Client: The target is a Bacillota anti-sigma factor antagonist: MENKIRISTFDNGLIIKISGELDSYKTLAYKTKIRKEMERSQPLYLIFDFKNLQFLDSAGIGLVLGRYNEVKNYGGEVGVIGLSSYAEKIVKISGLSSVIGIYKSLAQFKKEVEVKNG

The starting nanobody, numbered sequentially, is: QVQLQESGGGLVQPGGSLRLSCAASGSIFDSSITGWYRQDPGKGRELVALIFADGDEFYAGSVKGRFTISRDNAKNTVYLEMSSLKPEDTAVYYCNAIRIDRRGSAYLFWGQGTQVTVSS

In silico complex, binder last:
Amino acid sequence: MENKIRISTFDNGLIIKISGELDSYKTLAYKTKIRKEMERSQPLYLIFDFKNLQFLDSAGIGLVLGRYNEVKNYGGEVGVIGLSSYAEKIVKISGLSSVIGIYKSLAQFKKEVEVKNG
Amino acid sequence: QVQLQESGGGLVQPGGSLRLSCAASGSIFDSSITGWYRQDPGKGRELVALIFADGDEFYAGSVKGRFTISRDNAKNTVYLEMSSLKPEDTAVYYCNAIRIDRRGSAYLFWGQGTQVTVSS
Repeated sequence: MENKIRISTFDNGLIIKISGELDSYKTLAYKTKIRKEMERSQPLYLIFDFKNLQFLDSAGIGLVLGRYNEVKNYGGEVGVIGLSSYAEKIVKISGLSSVIGIYKSLAQFKKEVEVKNG
Repeated sequence: QVQLQESGGGLVQPGGSLRLSCAASGSIFDSSITGWYRQDPGKGRELVALIFADGDEFYAGSVKGRFTISRDNAKNTVYLEMSSLKPEDTAVYYCNAIRIDRRGSAYLFWGQGTQVTVSS
């Protein structure tokens, strides 16, 4: 699977789709691209779509968690779709789910987060 | 198996400072999400601060501006510099490392804890 990042928009949010492998080097490059788009649009919602990610390590989770402070400056939320079962368990057990939301779909994210902030 | 050991806890007055250290028995922190949690008796562990593999940091709102996390990969050690301590910072502080490797295996390591007591 090709290593790729796609950033698209919805209302007051960004969707970050990442495919292929996410190593430390790509994490740095992708962080720069994501931050540039966030500076431009100042989104209230940032959702990472990892459904097509072949490998997810601590660097990938850190990419998501590191964006939390940046989104909170806008009063918003960070979420993730397609998190592996092991990563989801670790996020929940360690209490990291208080920082990021774990969702089944973009529709679920929109429904739960927009109602809270609406 | 990598083992984590905290040190640096103790009794301090309000407004005081402490530096916690977490030493690992092996090289873990340069590829992990690493941080500090704290726990009052009978409650769950509360996230305090994290440092990520790329060096980005996260702080809980209750400690932001007062606590600083840092990492020394050569010494396999993570630090929590705590300043302007308040009685509500009293807790057992735990070091933690979360590693998810490229094969999708997840590893969760906890230290034994170090007591911090803020009291006059």

Consultant: All structures and binding effects here are computed, and would take experiments to confirm.

Client: What does L108I do in the nanobody's CDR3?

Consultant: L108 only grazes target I90 and I93. The mutant is a poorer predicted binder, with no reliable pose. Isoleucine branches closer to the backbone, which may fit badly in this setting.

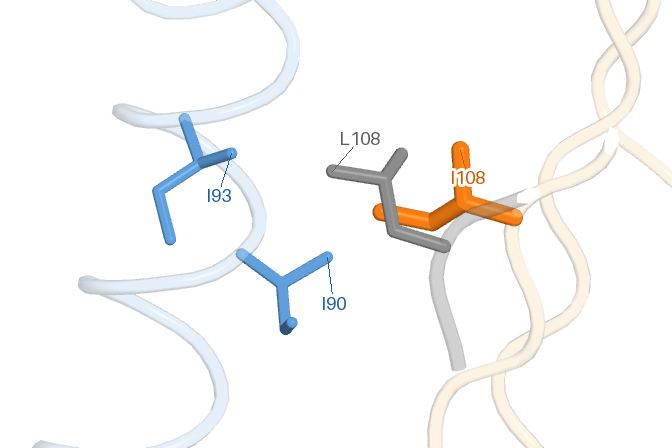
L108I beside target I90 and I93, with the old side chain gray, the new one orange and target residues blue. Here and below, any dashes link polar atoms that lie close in one sampled model; the discussion ignores those that don't recur across predictions.

Client: What about D101G with A106P, both in CDR3?

Consultant: D101 brushes target L56 and D57, while A106 rests on target Y86 and I90. The pair is expected to reduce affinity. No dependable pose emerges; glycine's flexibility or proline's rigidity could disturb the loop.

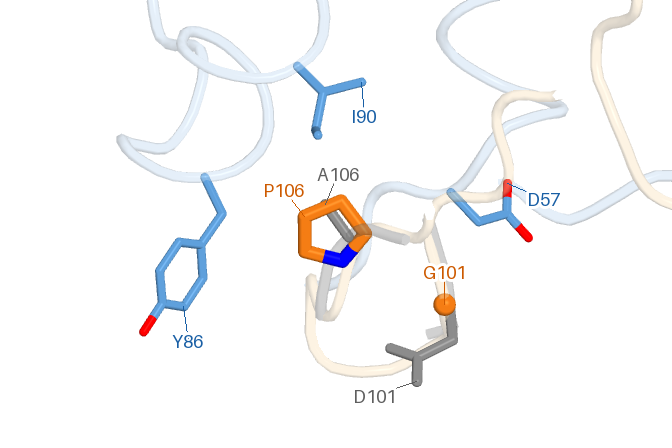
D101G and A106P near target D57, Y86 and I90.

Client: And F58M in CDR2?

Consultant: F58 lies against target Y68 and V99. The mutation is predicted to be neutral, so the parent stays. Methionine keeps those contacts and reaches target N69, suggesting that a flexible hydrophobic chain can replace the ring here.

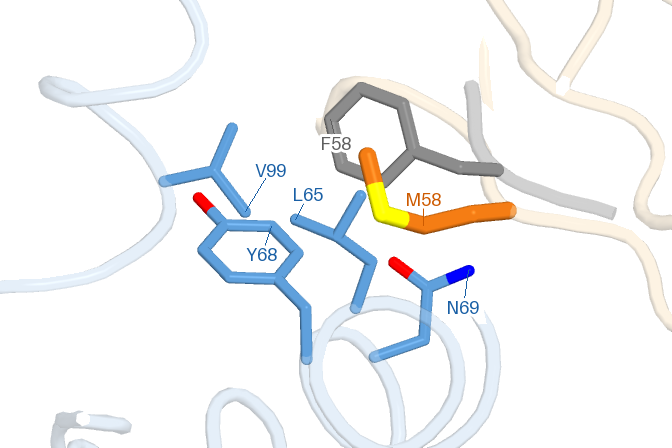
F58M with target L65, Y68, N69 and V99.

Client: How does I100F fare in CDR3?

Consultant: I100 packs against target D57, I61 and A87, and its backbone hydrogen-bonds to target S58. This mutant is a better predicted binder and becomes the parent. F100 covers target L56, D57, S58 and I61, and binder Y37, L47 and F52 gain packing on target G95, V99 and I61, respectively. The broad ring probably reseats the nanobody, outweighing losses that include backbone hydrogen bonds to target S58 and binder D56's salt bridge to target R67.

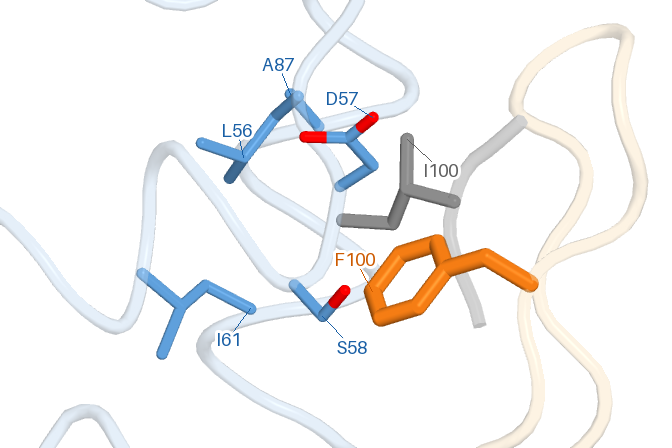
I100F among target L56, D57, S58, I61 and A87.

Client: Suppose we combine F58P and F100M?

Consultant: In this parent, F58 contacts target L65, Y68, N69 and V99, and F100 covers the target's L56–S58 stretch and I61. Together they are predicted to be strongly deleterious, leaving no trustworthy pose. Two aromatic rings disappear and proline may distort the backbone, but this mutant cannot separate those effects.

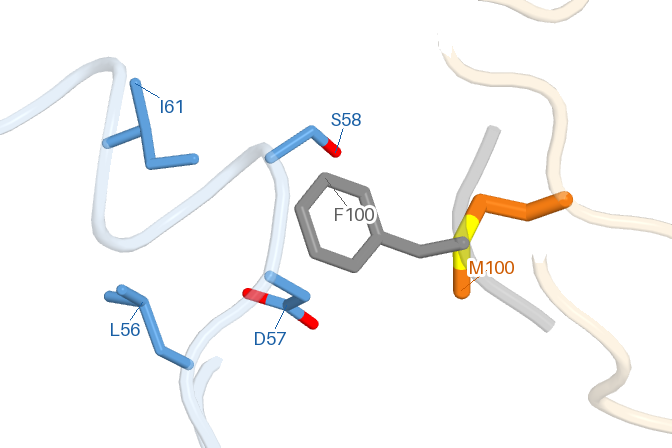
F100M, laid onto the parent's pose, with target L56, D57, S58 and I61.

Client: What of Y59T with L108Y?

Consultant: Y59, in CDR2, lightly touches target N69, and L108 now packs against target I93 and S94. The mutant is a much poorer predicted binder. Its placement is uncertain; tyrosine might crowd that target helix, though Y59T could also be responsible.

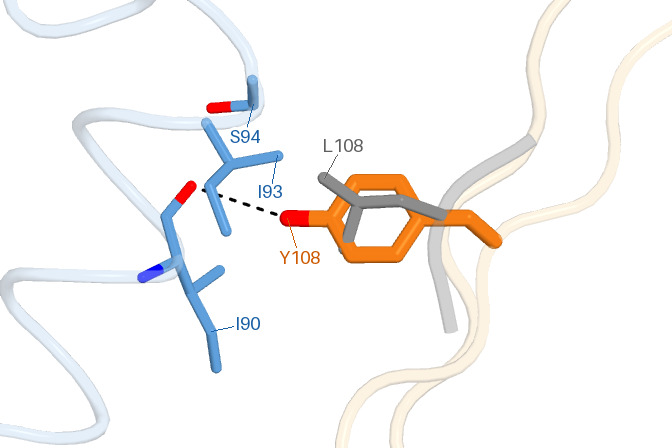
L108Y near target I90, I93 and S94.

Client: How about I33K and A106E?

Consultant: I33, in CDR1, sits against target S58 and I61. A106 touches target I90, and its backbone hydrogen-bonds to target Y86. Affinity is expected to fall sharply, and no convincing pose is found. Either mutation may put a charge against nonpolar surface, where shedding water is costly.

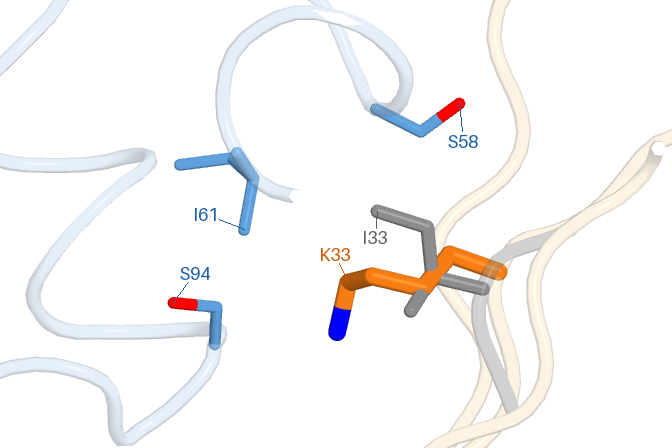
I33K with target S58, I61 and S94.

Client: What happens with F100N?

Consultant: It removes the ring lying over target L56, D57, S58 and I61, and is predicted to be deleterious. Asparagine keeps contact with target D57 and hydrogen-bonds to the target's S58 backbone, but the extra packing by binder Y37, L47 and F52 vanishes. A polar bond apparently cannot replace the ring's coverage.

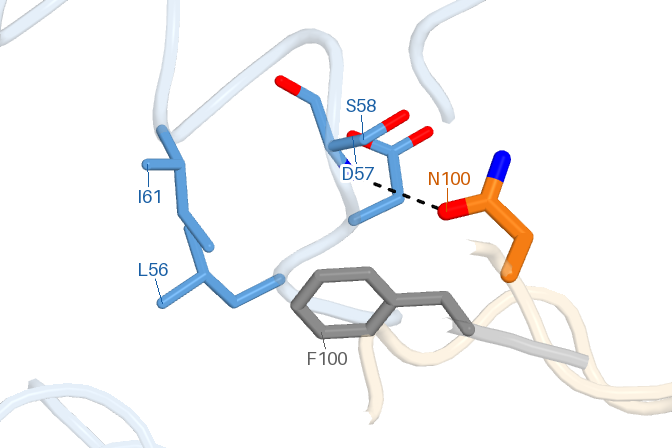
F100N beside target L56, D57, S58 and I61.

Client: And I98V in CDR3?

Consultant: I98 packs against target S94. The mutation is expected to reduce affinity greatly. Valine only skims target I90 and S94, and binder F100 loses its packing on target S58, so the extra carbon may both fill space and support the loop.

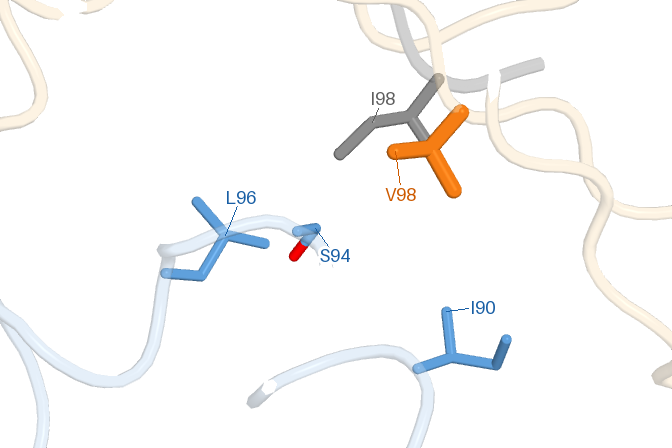
I98V near target I90, S94 and L96.

Client: What does F100M do alone?

Consultant: Again the ring over target L56–S58 and I61 is replaced, and the result is a far poorer predicted binder. Methionine retains target L56, D57 and I61, but loses S58. The extra packing by binder Y37, L47 and F52 also goes, and new contacts, including a salt bridge from binder R102 to target E21, do not compensate. Shape seems to matter beyond hydrophobicity, though the contacts don't fully explain why asparagine costs less.

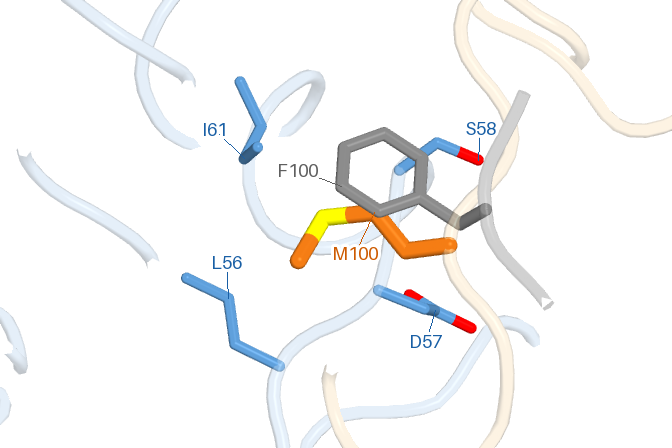
F100M against target L56, D57, S58 and I61.

Client: What if F52Y accompanies L108R?

Consultant: F52, in CDR2, lies on target I61 and G62, and L108 on target I93 and S94. The combination is predicted to be highly deleterious. Without a reliable pose, I can only suggest that the hydroxyl or the charge is awkward to bury against these helices.

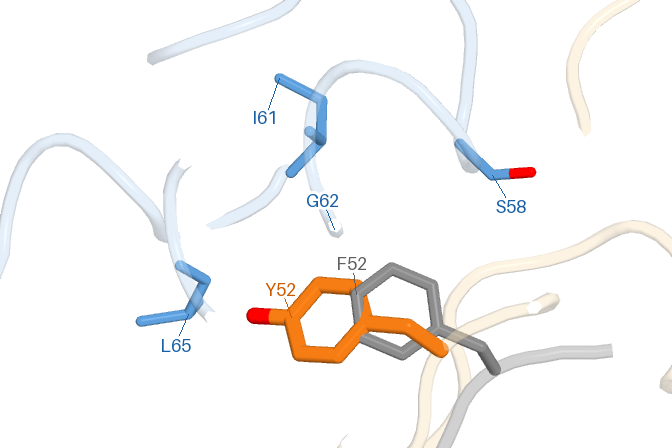
F52Y with target S58, I61, G62 and L65.

Client: How do F100H and S105F fare together?

Consultant: F100 spans target L56–S58 and I61, while S105, also in CDR3, just reaches target Y86. A large drop in affinity is expected, with no settled pose. Histidine's smaller, polar ring may substitute badly, or the added bulk at 105 may interfere.

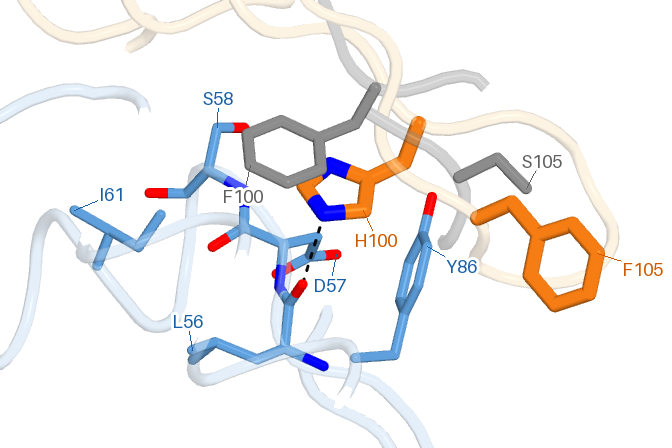
F100H and S105F near target L56, D57, S58, I61 and Y86.

Client: What about L50V in CDR2?

Consultant: L50 makes only glancing contact with target L65 and L96. The mutant is a much poorer predicted binder and lacks a credible pose. Such light contact hardly explains this; perhaps leucine supports neighboring binder side chains.

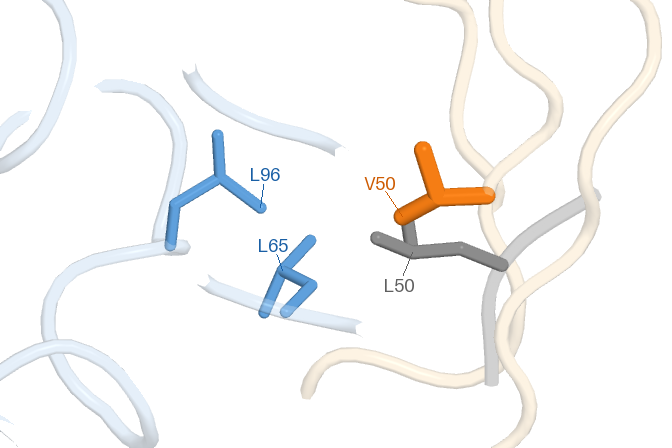
L50V beside target L65 and L96.

Client: And L50K?

Consultant: The same leucine, at the edge of target L65 and L96, becomes longer and charged. This is predicted to be severely deleterious, again without a clear pose. Taken with valine, it suggests the site needs both leucine's shape and its nonpolar character.

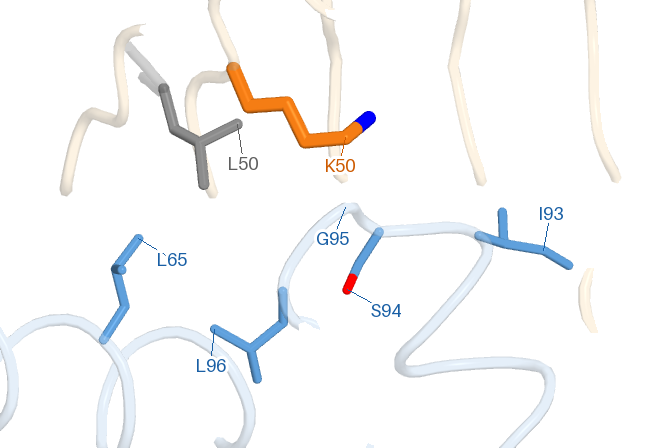
L50K with target L65, I93, S94, G95 and L96.

Client: What do S105K and L108I do together?

Consultant: S105 grazes target Y86, and L108 rests on target I93 and S94. The pair is expected to enhance affinity, and this mutant becomes the parent. K105 still only grazes Y86, whereas I108 keeps leucine's contacts and adds target I90, which binder F100 now also meets. Fuller hydrophobic packing is a plausible reason. However, L108I alone was unfavorable in the starting design, so it may depend on F100 or K105, and neither mutation can take sole credit.

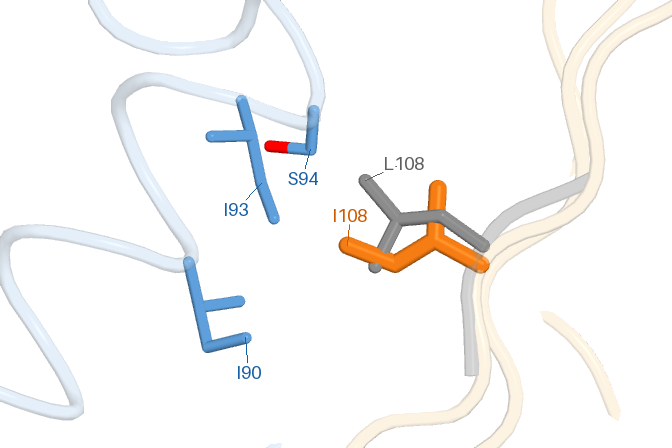
L108I against target I90, I93 and S94.

Client: How about S32D in CDR1?

Consultant: S32 has no consistent contact with the target. The mutant is a better predicted binder and is carried forward as the parent. D32 lightly touches target S58, and binder F52 gains packing on that serine. No new salt bridge appears, so the benefit may come from a subtle repositioning.

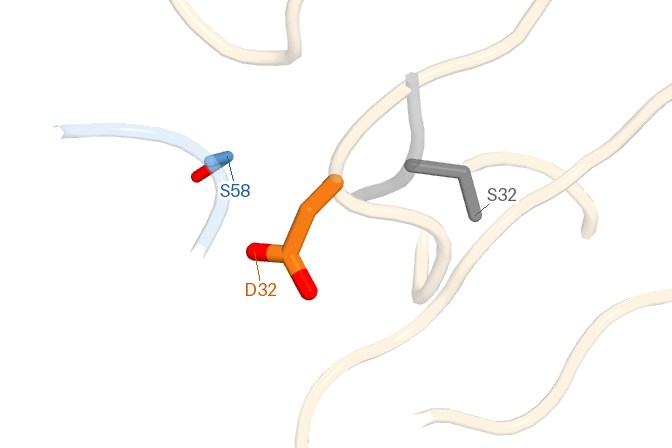
S32D near target S58.

Client: What does F100Q do?

Consultant: It puts a flexible amide in place of the ring on target L56–S58 and I61. Affinity is expected to drop steeply, and no firm pose results. As with the other replacements, losing phenylalanine's flat, nonpolar face is the likely cause.

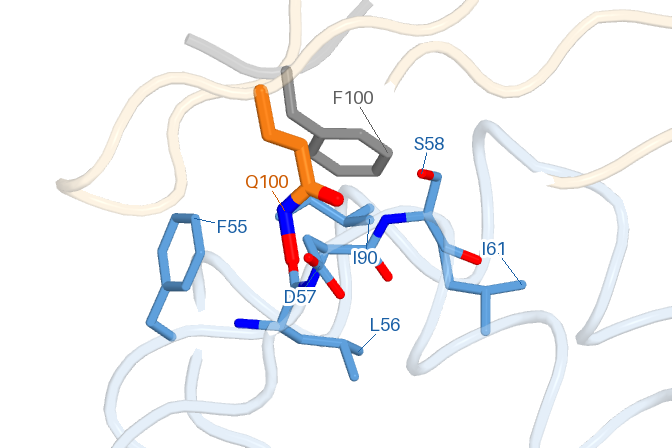
F100Q among target F55, L56, D57, S58, I61 and I90.

Client: Which design comes out best overall?

Consultant: The one carrying S32D, I100F, S105K and L108I. It is a far better predicted binder than the start, with a confidently modelled interface.

Its sequence is: QVQLQESGGGLVQPGGSLRLSCAASGSIFDSDITGWYRQDPGKGRELVALIFADGDEFYAGSVKGRFTISRDNAKNTVYLEMSSLKPEDTAVYYCNAIRFDRRGKAYIFWGQGTQVTVSS

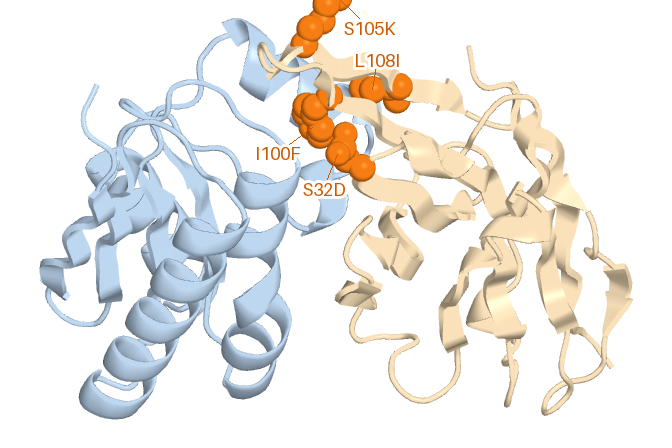
The final complex, with the target pale blue, the binder pale orange and the mutated side chains as orange spheres.

Client: So what does this target want from a binder?

Consultant: The predictions favor well-fitted hydrophobic side chains across its helices and adjoining loop. On the binder, that means phenylalanine at 100 over target L56–S58 and I61, with I33 and F52 also meeting S58 and I61. Position 58 takes phenylalanine or methionine against target Y68. Binder I108 covers target I90, I93 and S94, and is favored in the company of F100 and K105.

Polar contacts complete the modelled interface: binder Y37 bonds to the target's S94 backbone, binder D56 pairs with target K31, and the backbones of binder L47, Y59 and A106 bond to target S98, N69 and Y86, respectively. New charges are accommodated at the lightly contacting binder positions 32 and 105.

The predictions argue against replacing F100, shortening I98, or shortening or charging L50. Prolines and charges at packed positions also look risky, although that evidence comes only from paired mutations.